A phenylalanine, the middle one of three in a row, sits on a strand of the target, a DUF5659 domain-containing protein from Bacillus. The binder is a 126-residue nanobody. All structures and binding effects here are computed rather than measured, and they may be mistaken.

Target sequence: MNKKNDWFVKKQEKFFFCYSEKIASFLIEEKGLSFITEAFSLHGHKFVLFETSEQLDKALKEYQQMKN

Starting nanobody sequence: DVQLVESGGGLVQAGGSLRVSCAASGRTSSIATMGWFRQAPGKEREFVAAINGIEGITYYADSVKGRFTISRDSAKNTVYLQMNSLKPEDTAVYYCAASGDLTLNRRYFGLLVDYWGQGTQVTVSS

Structure prediction before any mutation:
């Protein structure tokens, strides 16, 4: 039983752990989304934490379309 | 920049097992997450499994949980999908996918894929 992995999967469905400064800046500065916190993972990776939402879905779709 | 090459597809009887592989080459240091999607005839491409660079955390579609296992050989930049207890509905072209973004979760992974492989056919006969 992989309880630790199951917990992370459930959290990733409700929360978006954004490790990309470029994506986080776009979401906050261009799209005006609120974030929950900024933190470091246990392995030292900085992330910005967002709650998943229809607004986040739309913003990330726009980001991907602009990526190229 | 990055090339993904799948292998290991084939024909297998229902209840059987098969392992597919995806080797990444080129600028592989830009890859943080790798995974698998599949597309059956007449259907849209759907998420199967992914593994990220944070402690090898794995994600699975509900339809494959408990039957499929994704793993990574970091020394070779290769991911594997071990498919057990195969069903005819698992028949599809399996595509390797990669993203340079550690921010992926299964809700958004397909949206943020940077590189796709050409696919490998898996056919499960009854």
């Amino acid at each position: 039983m992989n309880k630790k992995n199951d917990w992370f999967v459930k959290k990733q469905e409700k929360f978006f752990f954004c490790y990309s400064e470029k994506i986080a800046s776009f979401l906050i500065e261009e799209k005006g989304l609120s974030f929950i916190t900024e933190a470091f993972s246990l392995h030292g990776h900085k992330f910005v934490l967002f709650e998943t939402s229809e607004q986040l879905d739309k913003a990330l779709k726009e980001y991907q379309q602009m990526k190229n | 920049d990055v090339q993904l090459v799948e292998s290991g597809g084939g024909l297998v009887q229902a209840g059987g097992s098969l392992r597919v592989s995806c080797a990444a080459s080129g600028r592989t240091s830009s890859i943080a997450t790798m995974g698998w999607f599949r597309q059956a005839p007449g259907k849209e491409r759907e998420f199967v499994a992914a593994i990220n660079g944070i402690e090898g955390i794995t994600y699975y579609a509900d339809s494959v949980k408990g039957r499929f296992t994704i793993s990574r050989d970091s020394a070779k930049n290769t991911v594997y999908l071990q498919m057990n207890s195969l069903k005819p509905e698992d028949t599809a072209v399996y595509y390797c996918a990669a993203s340079g973004d550690l921010t992926l979760n299964r809700r958004y992974f397909g949206l943020l894929v940077d590189y796709w492989g050409q696919g490998t056919q898996v056919t499960v006969s009854s």

Numbering runs sequentially along each chain rather than by an antibody scheme. Substitutions are always in the binder, and each mutant is built from and compared with the current lead. That is initially the starting nanobody, which the calculation cannot place reliably on the target.

The first mutant, p.Leu102Ile + p.Leu112Phe, alters two CDR3 leucines with no assignable contacts. Predicted binding is essentially unchanged. Both positions stay hydrophobic, and the nanobody still lacks a settled placement.

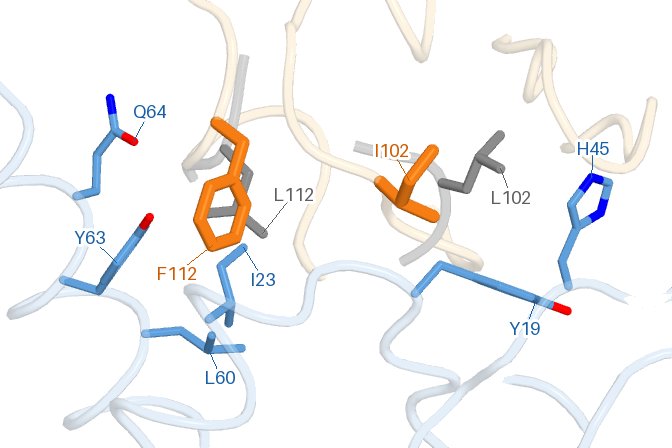
Close-up of p.Leu102Ile + p.Leu112Phe near target Tyr19, Ile23, Leu60 and Tyr63, with old side chains gray, new ones orange and target residues blue. Dashes in these pictures mark polar contacts in a single prediction; the text follows the consensus of the predictions, so the two can differ.

In p.Leu112Glu, an acid replaces one of those leucines, whose partners are unknown. This mutant is a poorer predicted binder. Losing a hydrophobic side chain may be the cost, but the model is too uncertain to show it.

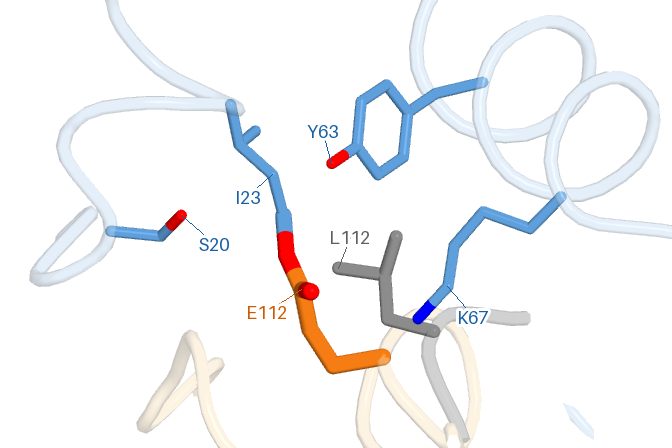
The p.Leu112Glu site near target Ser20, Ile23, Tyr63 and Lys67, with the old binder laid onto the new pose.

The CDR2 substitution p.Tyr59Trp enlarges an aromatic residue that has no established partner. The calculation is indifferent to it. The larger ring brings no defined interface, and the lead stays as it is.

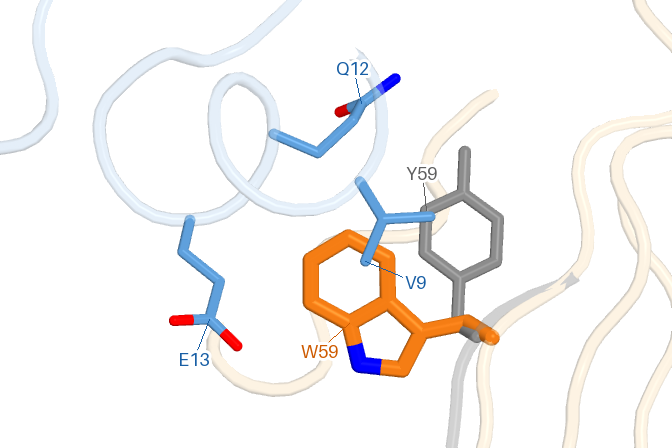
Close-up of p.Tyr59Trp with target Val9, Gln12 and Glu13.

That substitution returns in p.Tyr59Trp + p.Tyr108Lys + p.Asp114Gly, alongside changes to two CDR3 residues whose contacts are also undetermined. The combination is disfavored by the calculation. No dependable contacts emerge, but because Trp59 alone is neutral, the loss of the CDR3 ring or acid is the likelier cause.

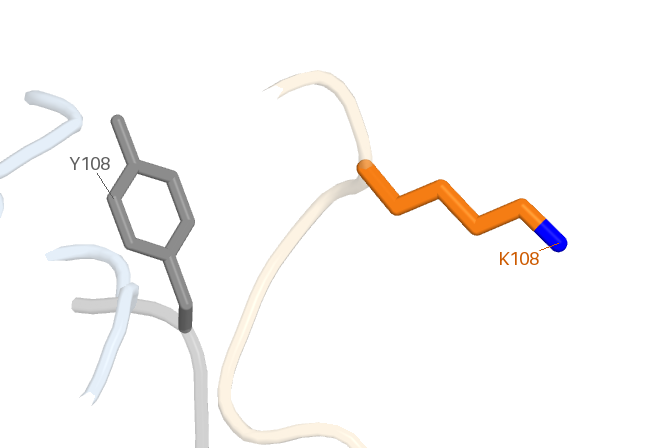
The p.Tyr108Lys site, with the old binder laid onto the new pose and no target residue close enough to draw.

The mutant p.Asn52Ser + p.Leu104Phe shortens a polar CDR2 residue and makes a CDR3 leucine aromatic, neither having a known contact. It is neither a better nor a poorer predicted binder, and its position on the target stays unresolved.

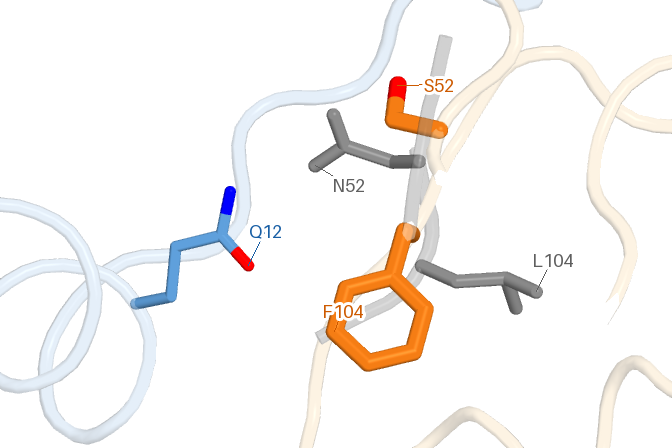
Close-up of p.Asn52Ser + p.Leu104Phe with target Gln12.

With p.Glu55Tyr + p.Tyr108Leu, CDR2 gains a ring and CDR3 gives one up, again at positions with no assigned partners. The calculation disfavors the pair. There are no trustworthy contacts to explain why.

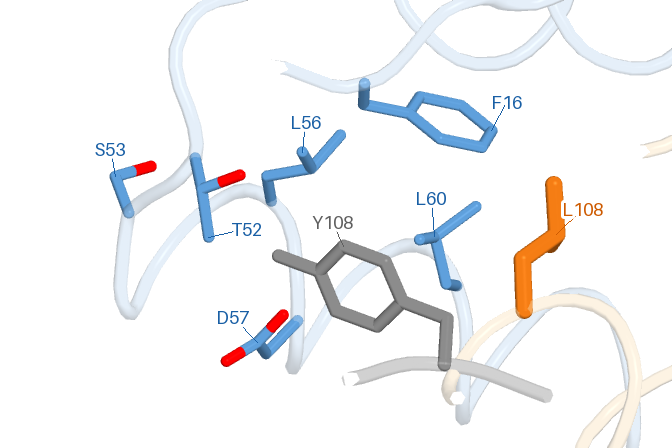
Close-up of p.Tyr108Leu with target Phe16, Thr52, Leu56, Asp57 and Leu60.

Three CDR3 residues of uncertain contact change in p.Thr103Ile + p.Tyr108Phe + p.Leu112Tyr. A poorer predicted binder results, still without a reliable placement. Every mutant so far that replaces Tyr108 is disfavored, which hints that the tyrosine matters, although none changes it alone.

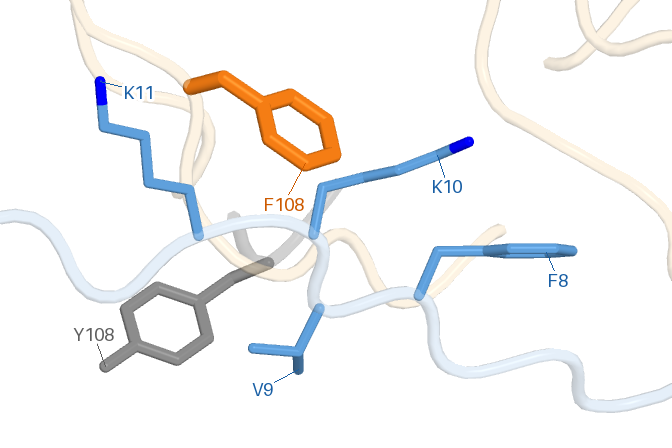
The p.Tyr108Phe site near target Phe8, Val9, Lys10 and Lys11, with the old binder laid onto the new pose.

In p.Leu111Tyr + p.Leu112Trp, large aromatics replace adjacent CDR3 leucines that have no defined partners. This pair is disfavored by the calculation. The rings may be too bulky, but no dependable structure supports that reading, and the starting sequence remains the lead.

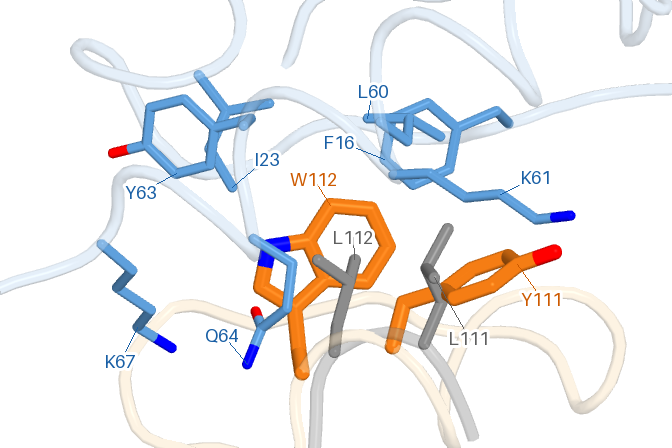
Close-up of p.Leu111Tyr + p.Leu112Trp with target Phe16, Ile23, Leu60, Tyr63 and Gln64.

The mutant p.Thr103Phe + p.Arg106Ser adds a ring to CDR3 and removes a long cationic side chain, with no contacts known for either old residue. It is a far better predicted binder and becomes the current lead. The nanobody now adopts a well-defined position, in which its Phe103 rests against target Phe16 and its Ser106 only grazes target Gln12 and Glu13. Aromatic packing plausibly anchors the loop, and the small serine may fit where arginine does not. This mutant cannot separate the two effects.

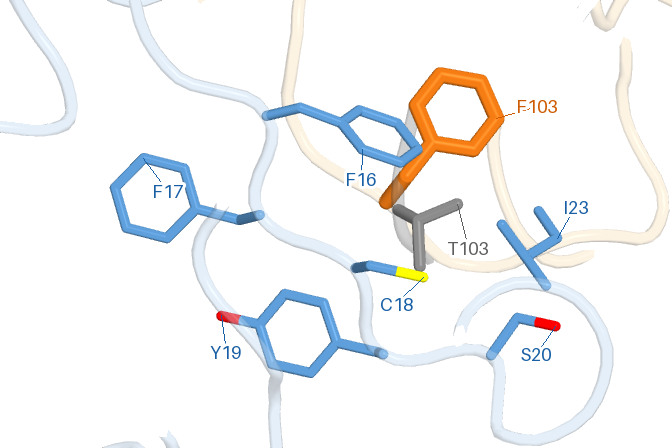
Close-up of p.Thr103Phe with target Phe16, Phe17, Cys18, Tyr19 and Ile23.

Next comes p.Ile54Met + p.Leu102Ser + p.Phe103Arg. In the lead, Ile54 in CDR2 lies against target His45, and Phe103 against target Phe16. Leu102 touches target Tyr19 and forms backbone-to-backbone hydrogen bonds with target Tyr19 and Ser20. The calculation strongly disfavors this mutant, and the defined placement disappears. A charged arginine seems ill suited to the nonpolar surface of target Phe16, though either other substitution may contribute.

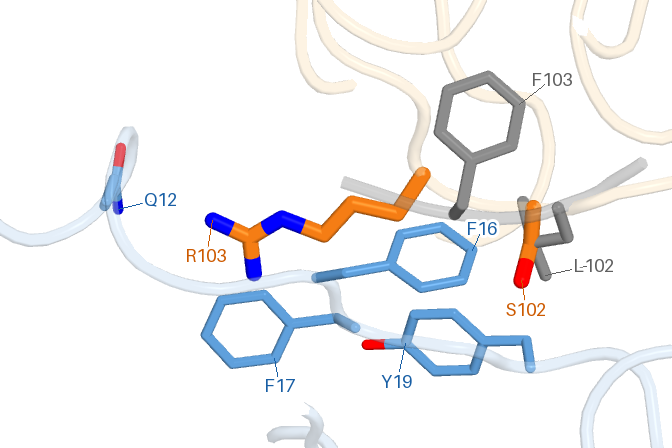
Close-up of p.Leu102Ser + p.Phe103Arg with target Gln12, Phe16, Phe17 and Tyr19.

The mutant p.Ser29Asp + p.Asp101Glu + p.Leu102Gly changes the same leucine, its CDR3 neighbor, and a CDR1 serine with no steady target contact. Binder Asp101 lies against target Ser20, Ile23 and Tyr63, hydrogen-bonds to Tyr63 and forms a salt bridge with target Lys67. The result is a better predicted binder, and all three substitutions are carried forward.

Glu101 keeps the salt bridge and the hydrogen bond to target Tyr63, and adds a hydrogen bond to target Ser20. Gly102 retains both backbone partners without a side chain, while Asp29 makes no lasting contact. Binder Ile54 and Glu55 now reach target Tyr19, although Glu55 loses a hydrogen bond to target His45 and binder Leu112 leaves target Tyr63. The longer acid may reach its partners more easily, and removing the leucine may open Tyr19 to CDR2, but no single substitution can be credited.

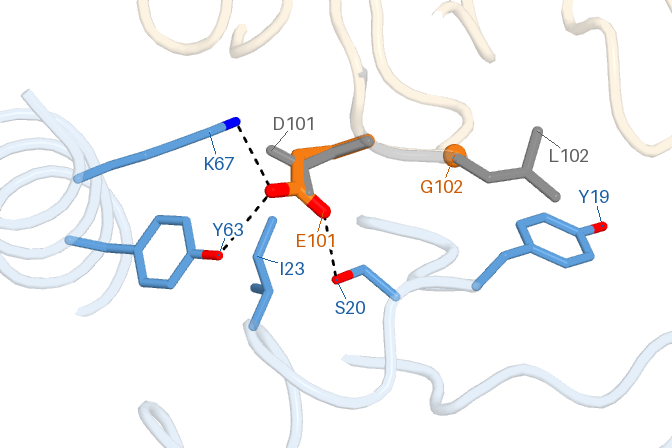
Close-up of p.Asp101Glu + p.Leu102Gly with target Tyr19, Ser20, Ile23, Tyr63 and Lys67.

In p.Ile54Thr + p.Phe103Trp + p.Ser106Tyr, the old residues all meet the target: Ile54 at Tyr19 and His45, Phe103 at Phe16, and Ser106 through hydrogen bonds to Gln12. This mutant is a far poorer predicted binder. Thr54 and Trp103 keep the same partners, and Thr54 adds a backbone hydrogen bond to target His45, but Tyr106 finds no steady contact. Binder Tyr59 also parts from target Gln12, and binder Tyr108 loses its hydrogen bond to the backbone of target Ser53. A like-charge approach between binder Asp62 and target Glu13 goes too, evidently without compensating. Extra bulk at 103 or 106 may displace the loop.

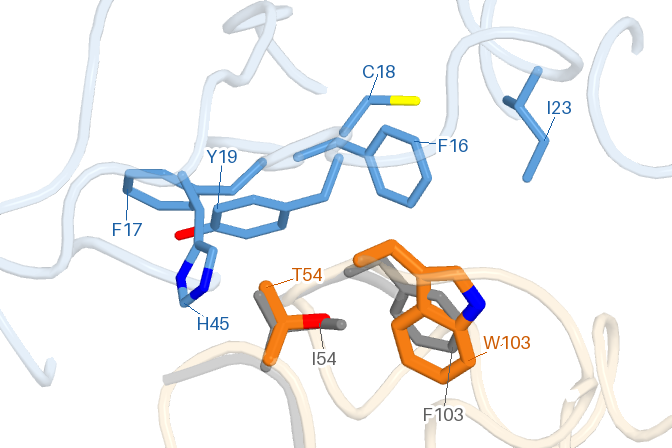
Close-up of p.Ile54Thr + p.Phe103Trp with target Phe16, Phe17, Tyr19, Ile23 and His45.

The single substitution p.Asn52Leu replaces a CDR2 asparagine that only brushes target Tyr19. It is favored by the calculation and joins the current lead. Leu52 packs against the tyrosine, while binder Glu55 gives up its hydrogen bond to that residue. A nonpolar side chain probably covers the ring better than an amide does, by enough to outweigh the lost bond.

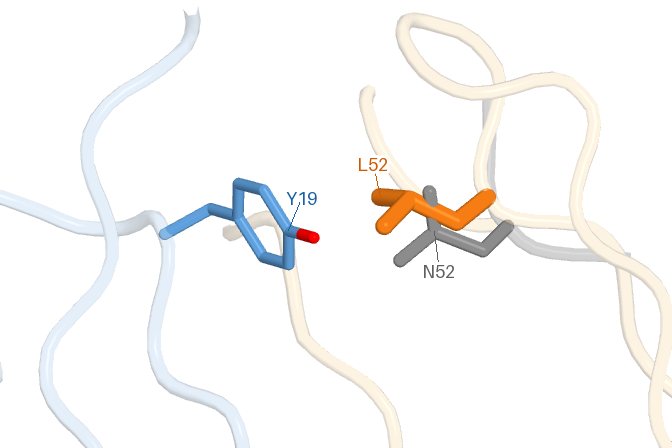
Close-up of p.Asn52Leu with target Tyr19.

The mutant p.Ile54Asn + p.Ser106Ile + p.Leu112Thr alters three packing residues. Ile54 contacts target Tyr19 and His45, Ser106 sits against target Gln12, and Leu112 meets target Phe16 and Ile23. The combination is heavily disfavored by the calculation, and the nanobody can no longer be placed with confidence. Two hydrophobic contacts turn polar while the serine grows bulkier, and any of these changes could be responsible.

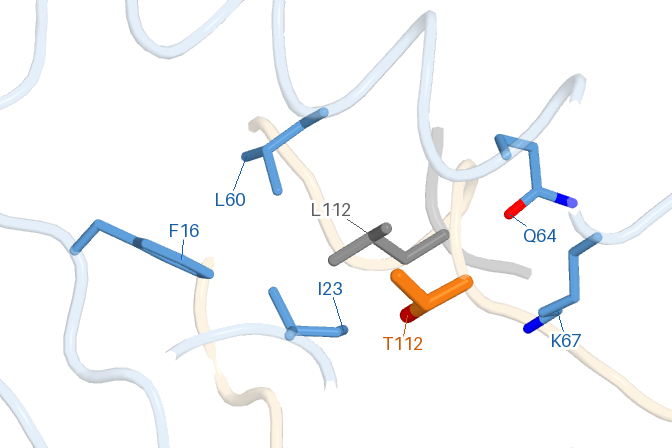
Close-up of p.Leu112Thr with target Phe16, Ile23, Leu60, Gln64 and Lys67.

With p.Ile54Glu, only the isoleucine lying against target Tyr19 and His45 changes. The mutant is a poorer predicted binder. Glu54 loses the tyrosine and scarcely reaches the histidine, although neighboring binder Glu55 moves against His45. These target rings appear to prefer a nonpolar partner to a carboxylate, which is costly to strip of water.

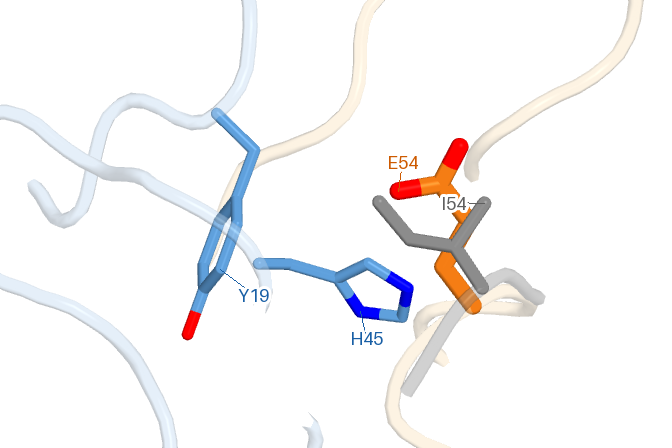
Close-up of p.Ile54Glu with target Tyr19 and His45.

In p.Phe103Ile, a branched aliphatic side chain replaces the ring that rests on target Phe16. Here the calculation yields a far poorer predicted binder. Ile103 still touches Phe16, and binder Leu112 gains contact with target Gln64, but other parts of CDR3 loosen. Gly102 loses its backbone hydrogen bond to target Ser20, Arg107 leaves target Thr52, and Leu111 leaves target Leu60. Hydrophobicity alone is thus insufficient, and the size and flat shape of phenylalanine probably seat the whole loop.

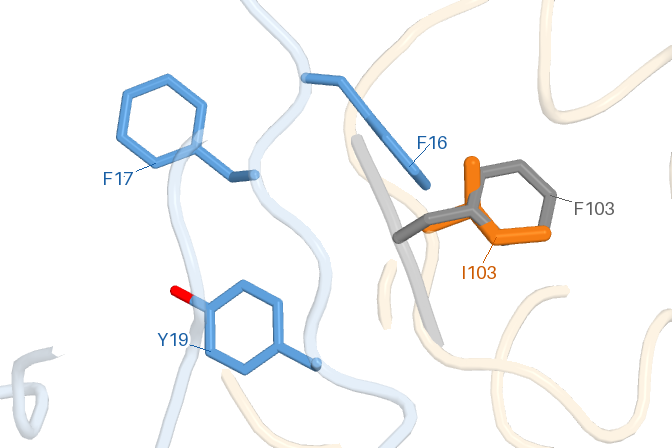
Close-up of p.Phe103Ile with target Phe16, Phe17 and Tyr19.

The best design overall carries p.Ser29Asp + p.Asn52Leu + p.Asp101Glu + p.Leu102Gly + p.Thr103Phe + p.Arg106Ser. It is a far better predicted binder than the starting nanobody, and its interface is modelled with confidence.

Final sequence: DVQLVESGGGLVQAGGSLRVSCAASGRTDSIATMGWFRQAPGKEREFVAAILGIEGITYYADSVKGRFTISRDSAKNTVYLQMNSLKPEDTAVYYCAASGEGFLNSRYFGLLVDYWGQGTQVTVSS

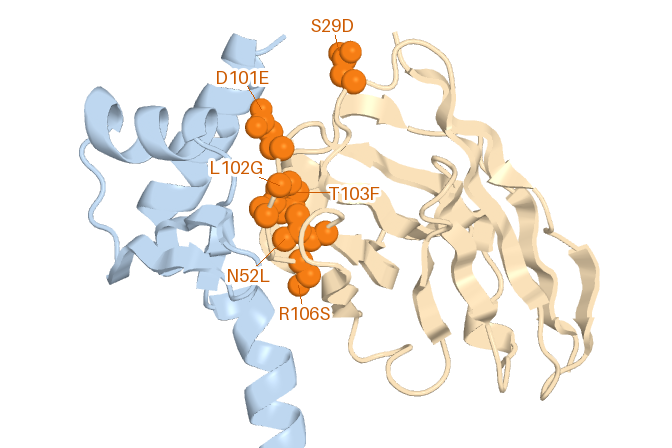
The whole final complex, with the target pale blue, the binder pale orange and side chains that differ from the start as orange spheres.

The predictions favor a binder that surrounds target Phe16 with aromatic and aliphatic side chains from CDR3. Phenylalanine at binder position 103 has the clearest support. Leu112 covers target Phe16 and Ile23, and Leu111 meets target Leu60 and Lys61. Tyr108 spans target Phe16, Leu56 and Leu60 while hydrogen-bonding to Asp57 and the Ser53 backbone. Target Tyr19 and His45 call for nonpolar CDR2 residues, with Leu52 on the tyrosine and Ile54 on both.

Polar contacts complete the modelled interface. The backbones of binder Gly102 and Leu104 pair with target Tyr19, Ser20 and Phe17, and binder Asn105 bonds to the backbone of target Gln12 and Phe15. Binder Glu101 and Asp114 form salt bridges with target Lys67, binder Arg107 forms one with target Asp57, and binder Glu55 hydrogen-bonds to target Ser41 and His43.

The calculation argues against isoleucine at binder position 103 and against an acid at 54 or 112. On weaker evidence from combined substitutions, it also favors keeping position 106 small, retaining Tyr108, and avoiding arginine or tryptophan at 103.